The starting design is a 64-residue minibinder against tRNA pseudouridine(55) synthase from a Euryarchaeota archaeon, and it sits with its third helix laid along the target.

Target sequence: MVHRKKVNEVKQSRSEKTYTIRFRGDGIDDQEKAEEAILSLSGQIIDQETPRRVSHRRASKTRRRKVTSIDKVSFDGEEIEVTLRCEAGTYVKELVHSDEGRTTPSVQSVLDADCEVIWLDVLEIHDD

Starting design: SPPRLPRNPKIYERFMAQFEELLRRVEDPGVAERFVRALKKPEDLEEMLEVIEEVEEYLERQQQ

Computed backbone of the complex, before any changes:
Amino acid sequence: MVHRKKVNEVKQSRSEKTYTIRFRGDGIDDQEKAEEAILSLSGQIIDQETPRRVSHRRASKTRRRKVTSIDKVSFDGEEIEVTLRCEAGTYVKELVHSDEGRTTPSVQSVLDADCEVIWLDVLEIHDD
Amino acid sequence: SPPRLPRNPKIYERFMAQFEELLRRVEDPGVAERFVRALKKPEDLEEMLEVIEEVEEYLERQQQ
């Protein structure tokens, strides 16, 4: 039954995930505008060049990925916590910090503020 | 700052089990060792998913 395990693994790898990511944003003065800017990414397709952090082991290419939804945005001083759903293979850290423009658009680009990721967690794997 | 513990430890356990199972199917031990080293922060679930995908792609080529 070799193929049974492979089929199950492929389904998990190709499933959408919901993440919570926490990051620090420098110089955000208007939280309502910042929230609107972050929410503007909901439903968008982003372009991700191979992230710098994995370029030593992955071929350089541009991936198009859907940010299916942005479900929650909350603020705690300079720290921001976002819950989002996206398609498999999305680099969520780079969605936040832009990776020097290799990810476009990004949270950093829509905020026009430097963003530094603090932590990321997977909340759900969607088996639909 | 210190790594954050996963909010859902069952998701972490699923990914670790999947990674270990895929590694057992890698025939070249040098390649398997490289995948283990690529997972620098196993508590980082995004990194773990990235490495899992890379092992799956390798295994597809190994089976051809």

Helix 3 presents a row of glutamates, E46, E50, E53, E54 and E57, to a basic patch formed by the target's R53, R57, R58 and K93. The binder's I11, F15 and L45 meet a hydrophobic stretch of target strand at V122, L123 and I125. All structures and binding outcomes here are computational estimates, and none has been measured. Each design is made from, and compared with, the best so far, which we call the working design.

## Design 1: L5N and E56D

The thing to know about L5N with E56D is that the pair leaves predicted binding about the same. Loop residue L5 only grazes target D121, and asparagine finds no steady partner. On helix 3, the shorter aspartate at 56 keeps the hydrogen bond to target S13. Neither mutation is kept.

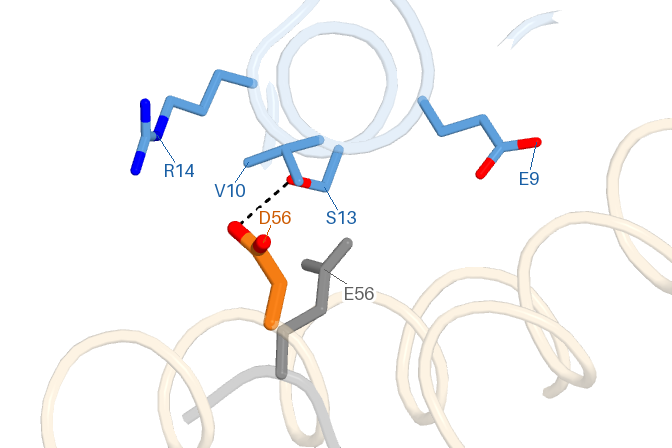
E56D, with the old side chain in gray, the new one in orange, and target E9, V10, S13 and R14 in blue. Only one of the repeated predictions is pictured each time, with dashes for its possible hydrogen bonds; the text follows the consensus of the predictions, so the two can differ.

## Design 2: A38Y and Q63A

Computationally, the binder carrying A38Y and Q63A binds better than the working design, and replaces it. On helix 2, A38 hardly reaches target R57, whereas tyrosine packs against it, although binder E50 loses its salt bridge to that arginine. Position 63 has no steady contact either way. Aromatic rings pair well with arginine, making Y38 the likelier cause, but it is not tested alone.

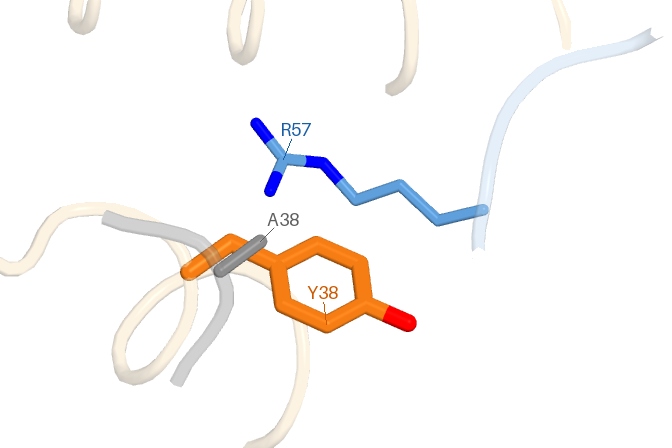
A38Y beside target R57.

## Design 3: E53R and L59M

If E53R and L59M go ahead, the working design is predicted to remain the far better binder. Binder E53 forms a salt bridge with target R58. Its replacement lies against target G89 and Y91 and hydrogen-bonds to the T90 backbone, but brings positive charge near the target's own R53, and the pose shifts. Position 59 stays out of contact, so the charge reversal probably matters more.

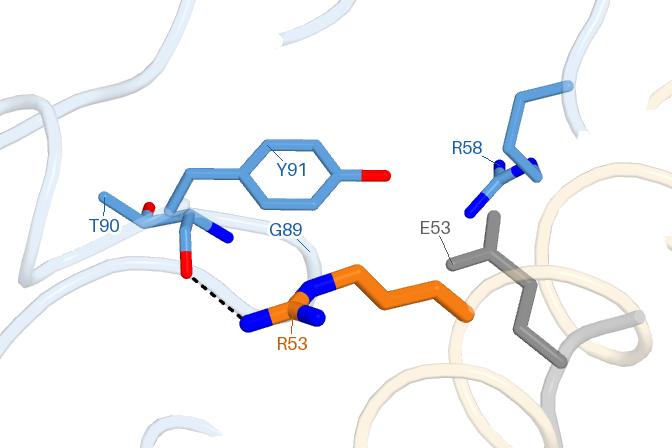
E53R with target R58, G89, T90 and Y91.

## Design 4: E50K and E53I

Should the binder carry E50K and E53I, its affinity is expected to fall sharply. These helix 3 glutamates pair with target R53 and R58 respectively, which neither lysine nor isoleucine can do. The mutant cannot be placed reliably on the target, so its new contacts are unknown, and lost charge pairing is only a plausible explanation.

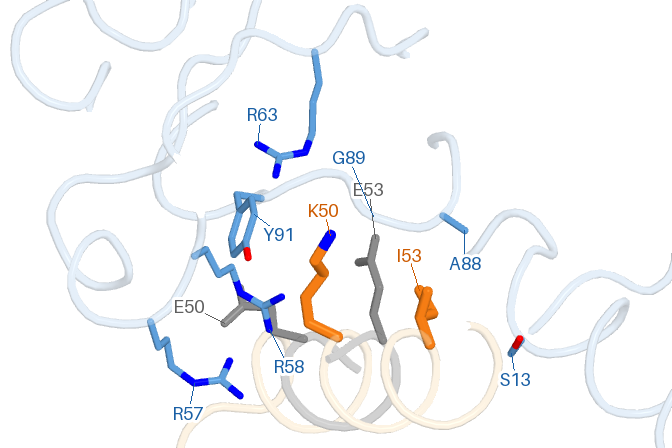
E50K and E53I with target residues including R57, R58 and Y91.

## Design 5: I52Y and E54D

Together, I52Y and E54D greatly weaken the modelled interaction. Position 52 only brushes target S13 before and after. Aspartate at 54 keeps the salt bridges to target R57 and R58 but no longer packs against R57. The pose shifts, and binder E57 loses its bridge to R58. Shorter reach at 54 or added bulk at 52 could be responsible.

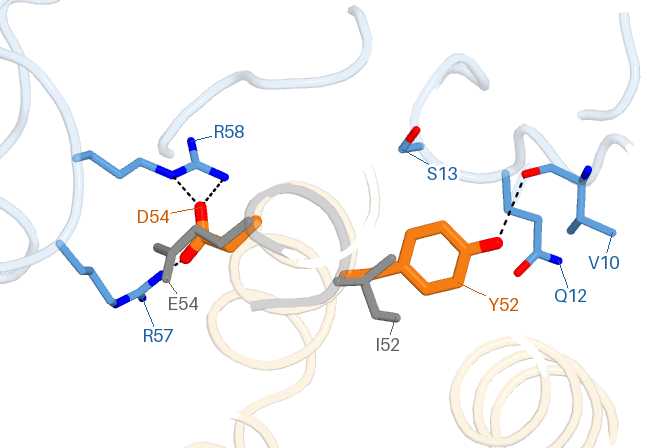
I52Y and E54D with target V10, Q12, S13, R57 and R58.

## Design 6: E46P and E50W

In the computation, the binder with E46P and E50W compares very unfavorably with the working design. E46 normally pairs with target R53 and K93 and hydrogen-bonds to the backbone of V92 and K93, while E50 also pairs with R53. No dependable pose emerges for the mutant, possibly because proline and tryptophan offer the basic patch no charge.

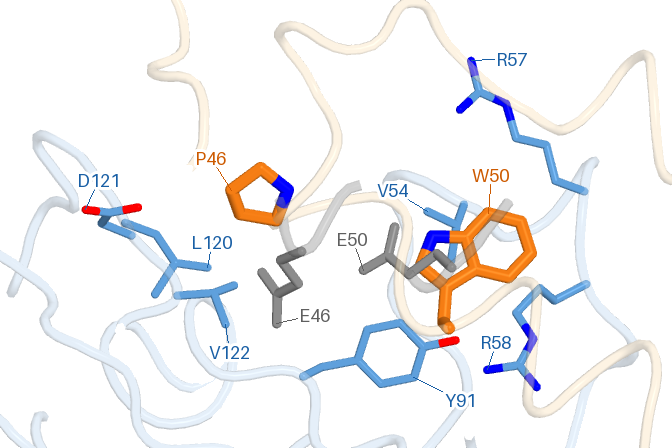
E46P and E50W with target residues including R57, R58, Y91 and L120.

## Design 7: S1Q

With S1Q, the binder is predicted to outperform the working design, so the mutation is carried forward. The terminal serine skims target I118, and glutamine holds no steady contact. Nearby, binder N8 gains a hydrogen bond to the target's V122 backbone, while binder R7 loses a salt bridge to target E81 and a backbone hydrogen bond to D121. These exchanges do not clearly explain the gain.

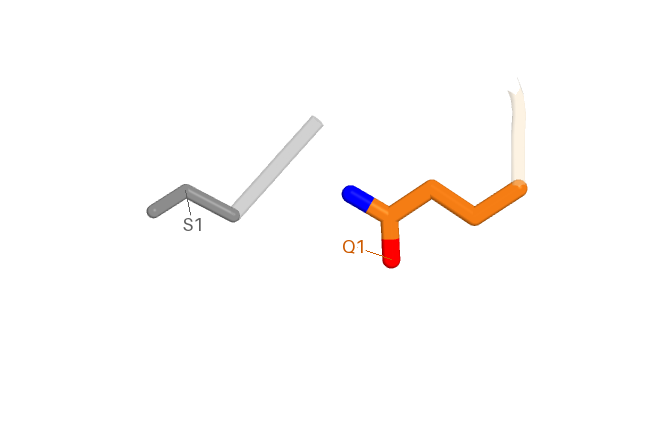
S1Q, with the old binder laid onto the new pose and no target residue near enough to draw.

## Design 8: K40E and L49E

Should the binder take on K40E and L49E, its predicted affinity rises, and both join the working design. L49 on helix 3 rests against target K17. Glutamate preserves that packing and adds a salt bridge to K17 and a hydrogen bond to target Y19. Loop position 40 has no steady contact in either form. The polar fit at 49 is the natural explanation, though the extra negative charge at 40 may contribute.

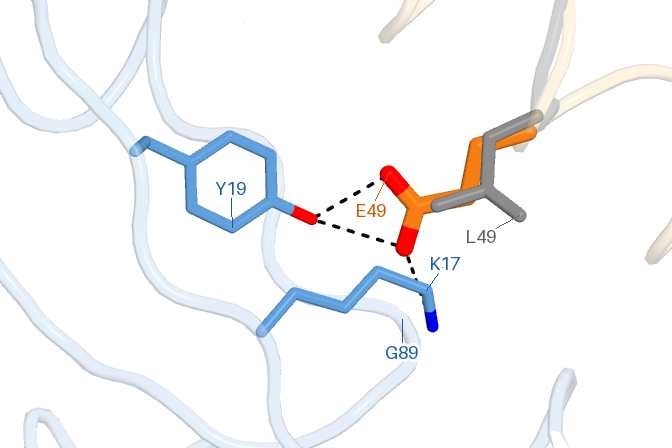
L49E with target K17, Y19 and G89.

## Design 9: E46H

The thing to know about E46H is that it weakens the predicted interaction. Histidine still packs against target V92 and L120 and hydrogen-bonds to the backbone, now at T90 and V92. However, the glutamate's salt bridges to target R53 and K93 disappear. This suggests that packing and hydrogen bonding cannot fully replace the charge.

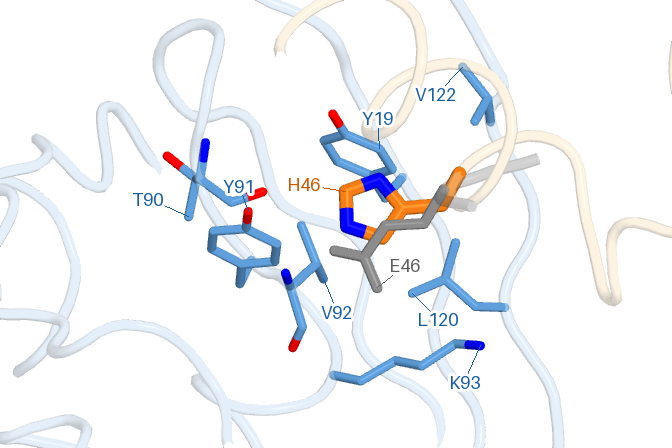
E46H with target residues including T90, V92, K93 and L120.

## Design 10: E50Q

Computationally, the binder carrying E50Q binds far less well than the working design. Glutamine has nearly the shape of glutamate but no charge. It stays against target Y91 and gains hydrogen bonds to that residue and to the G89 and T90 backbone, yet loses the salt bridge to target R53. The charge appears to be worth more than the new bonds.

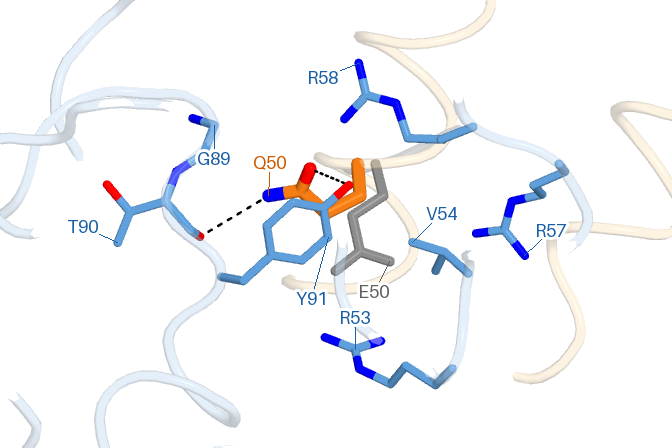
E50Q with target residues including R53, G89, T90 and Y91.

## Design 11: E47K

If E47K goes ahead, the working design is expected to be the better binder by a wide margin. In the working design, E47 on helix 3 forms a salt bridge with target K93. Lysine loses it and merely grazes target R57, and the pose moves. The basic patch probably repels the added positive charge.

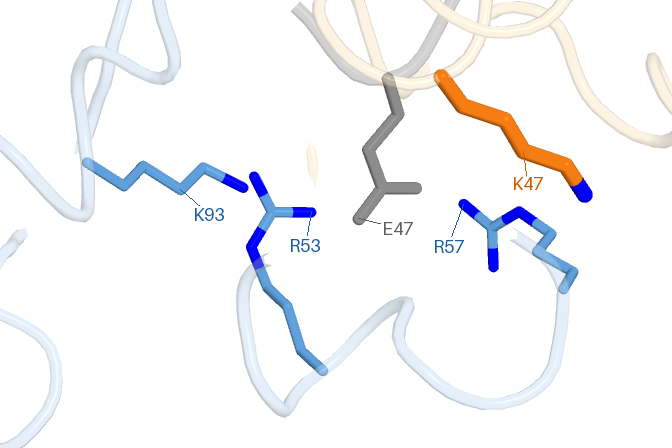
E47K with target R53, R57 and K93.

## Design 12: E46W and E49W

Give the binder E46W and E49W, and its computed affinity drops steeply. W46 lies against target K93 and L120, and W49 against K17 and I125, but the glutamates' salt bridges and hydrogen bonds are gone and the binder resettles. Large aromatic surfaces seem a poor exchange for those polar contacts.

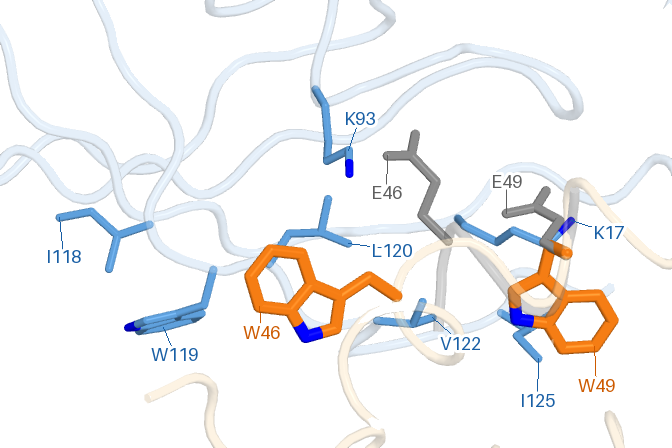
E46W and E49W, with the old binder laid onto the new pose, near target K17, K93, L120 and I125.

## Design 13: E21A and E46H

The point about E21A with E46H is that the pair weakens the modelled interaction. Position 21 on helix 1 has no steady contact before or after. H46 behaves as in design 9, again giving up the salt bridges to target R53 and K93. Since histidine alone gives a similar result, E21A appears to do little.

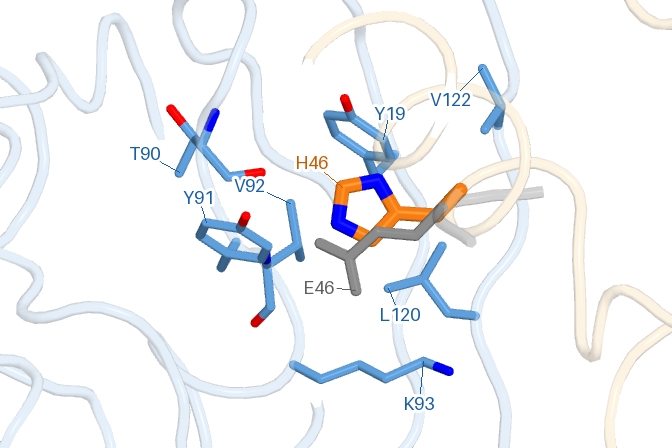
E46H with target residues including Y19, T90, V92 and K93.

## Design 14: R14K and E21K

By computation, the binder carrying R14K and E21K binds comparably to the working design, which stays as it is. On helix 1, binder R14 packs against target I125 and pairs with D127, whereas lysine only brushes Q12 and I125. Position 21 remains free. Binder E47 also loses its bridge to target K93, so some salt bridges seem dispensable.

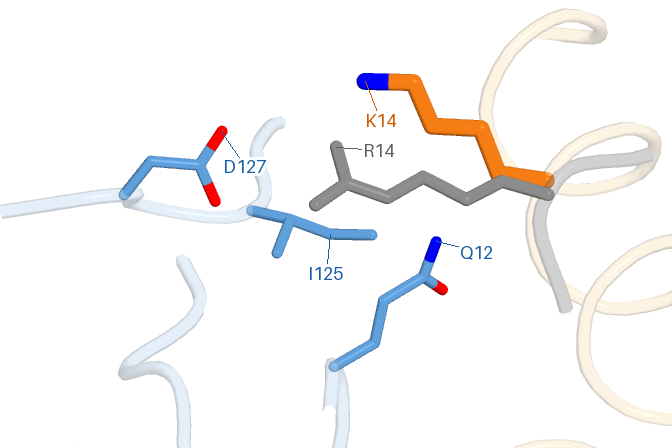
R14K with target Q12, I125 and D127.

## Design 15: E43F and L45F

If E43F and L45F are introduced, the working design remains much the stronger predicted binder. Loop residue E43 lightly touches target K93, and phenylalanine there finds no steady partner. At 45, packing extends from target V122 to K17 and Y19, and the pose shifts. Crowding at 45 or lost charge at 43 may explain the result.

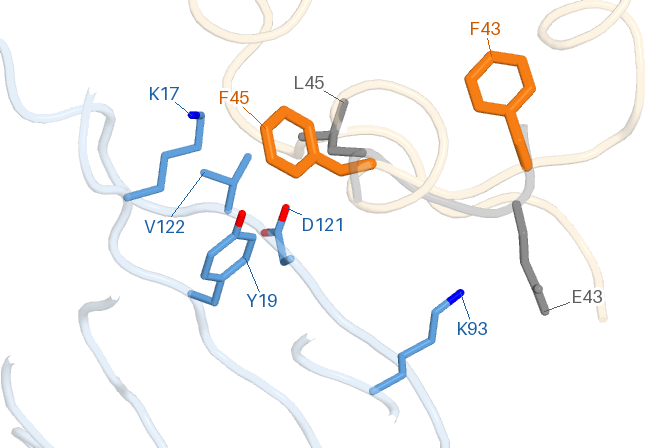
E43F and L45F with target K17, Y19, K93, D121 and V122.

## Design 16: Q18N and E53P

Should the binder carry Q18N and E53P, its predicted affinity falls a long way. Q18 on helix 1 scarcely meets target Q12 and S13, while E53 pairs with target R58. The mutant's placement is too uncertain to read contacts from. Proline is the likelier cause, since it removes the charge and tends to break helices.

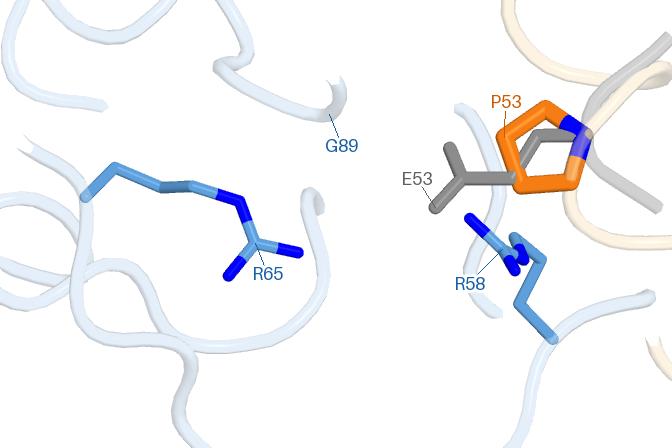
E53P, with the variant laid onto the earlier design's pose, near target R58, R65 and G89.

## What the target wants

The best design overall is design 8, which carries S1Q, A38Y, K40E, L49E and Q63A. It is predicted to bind far better than the starting design, with a confidently modelled interface.

Final design: QPPRLPRNPKIYERFMAQFEELLRRVEDPGVAERFVRYLEKPEDLEEMEEVIEEVEEYLERQAQ

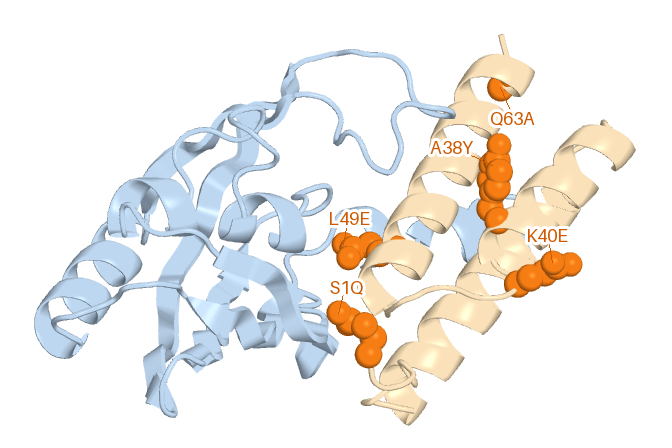
The final complex, with the target in pale blue, the binder in pale orange, and side chains that differ from the start as orange spheres.

The predictions favor an acidic face on an intact helix 3. Single mutations support this most directly at binder E46, E47 and E50, which face target R53 and K93. Paired mutations also point to glutamate at 49, meeting target K17 and Y19, and at 53 and 54, beside target R58 and R57. Around that face, the favored design sets Y38 against target R57 and keeps hydrophobic I11, F15 and L45 over target V122 and I125.

The predictions disfavor neutralizing or reversing those glutamates, even in return for new hydrogen bonds. Proline in helix 3, aromatic bulk at 45, 46, 49, 50 or 52, and a shorter acid at 54 also look best avoided, though each appears only alongside another mutation.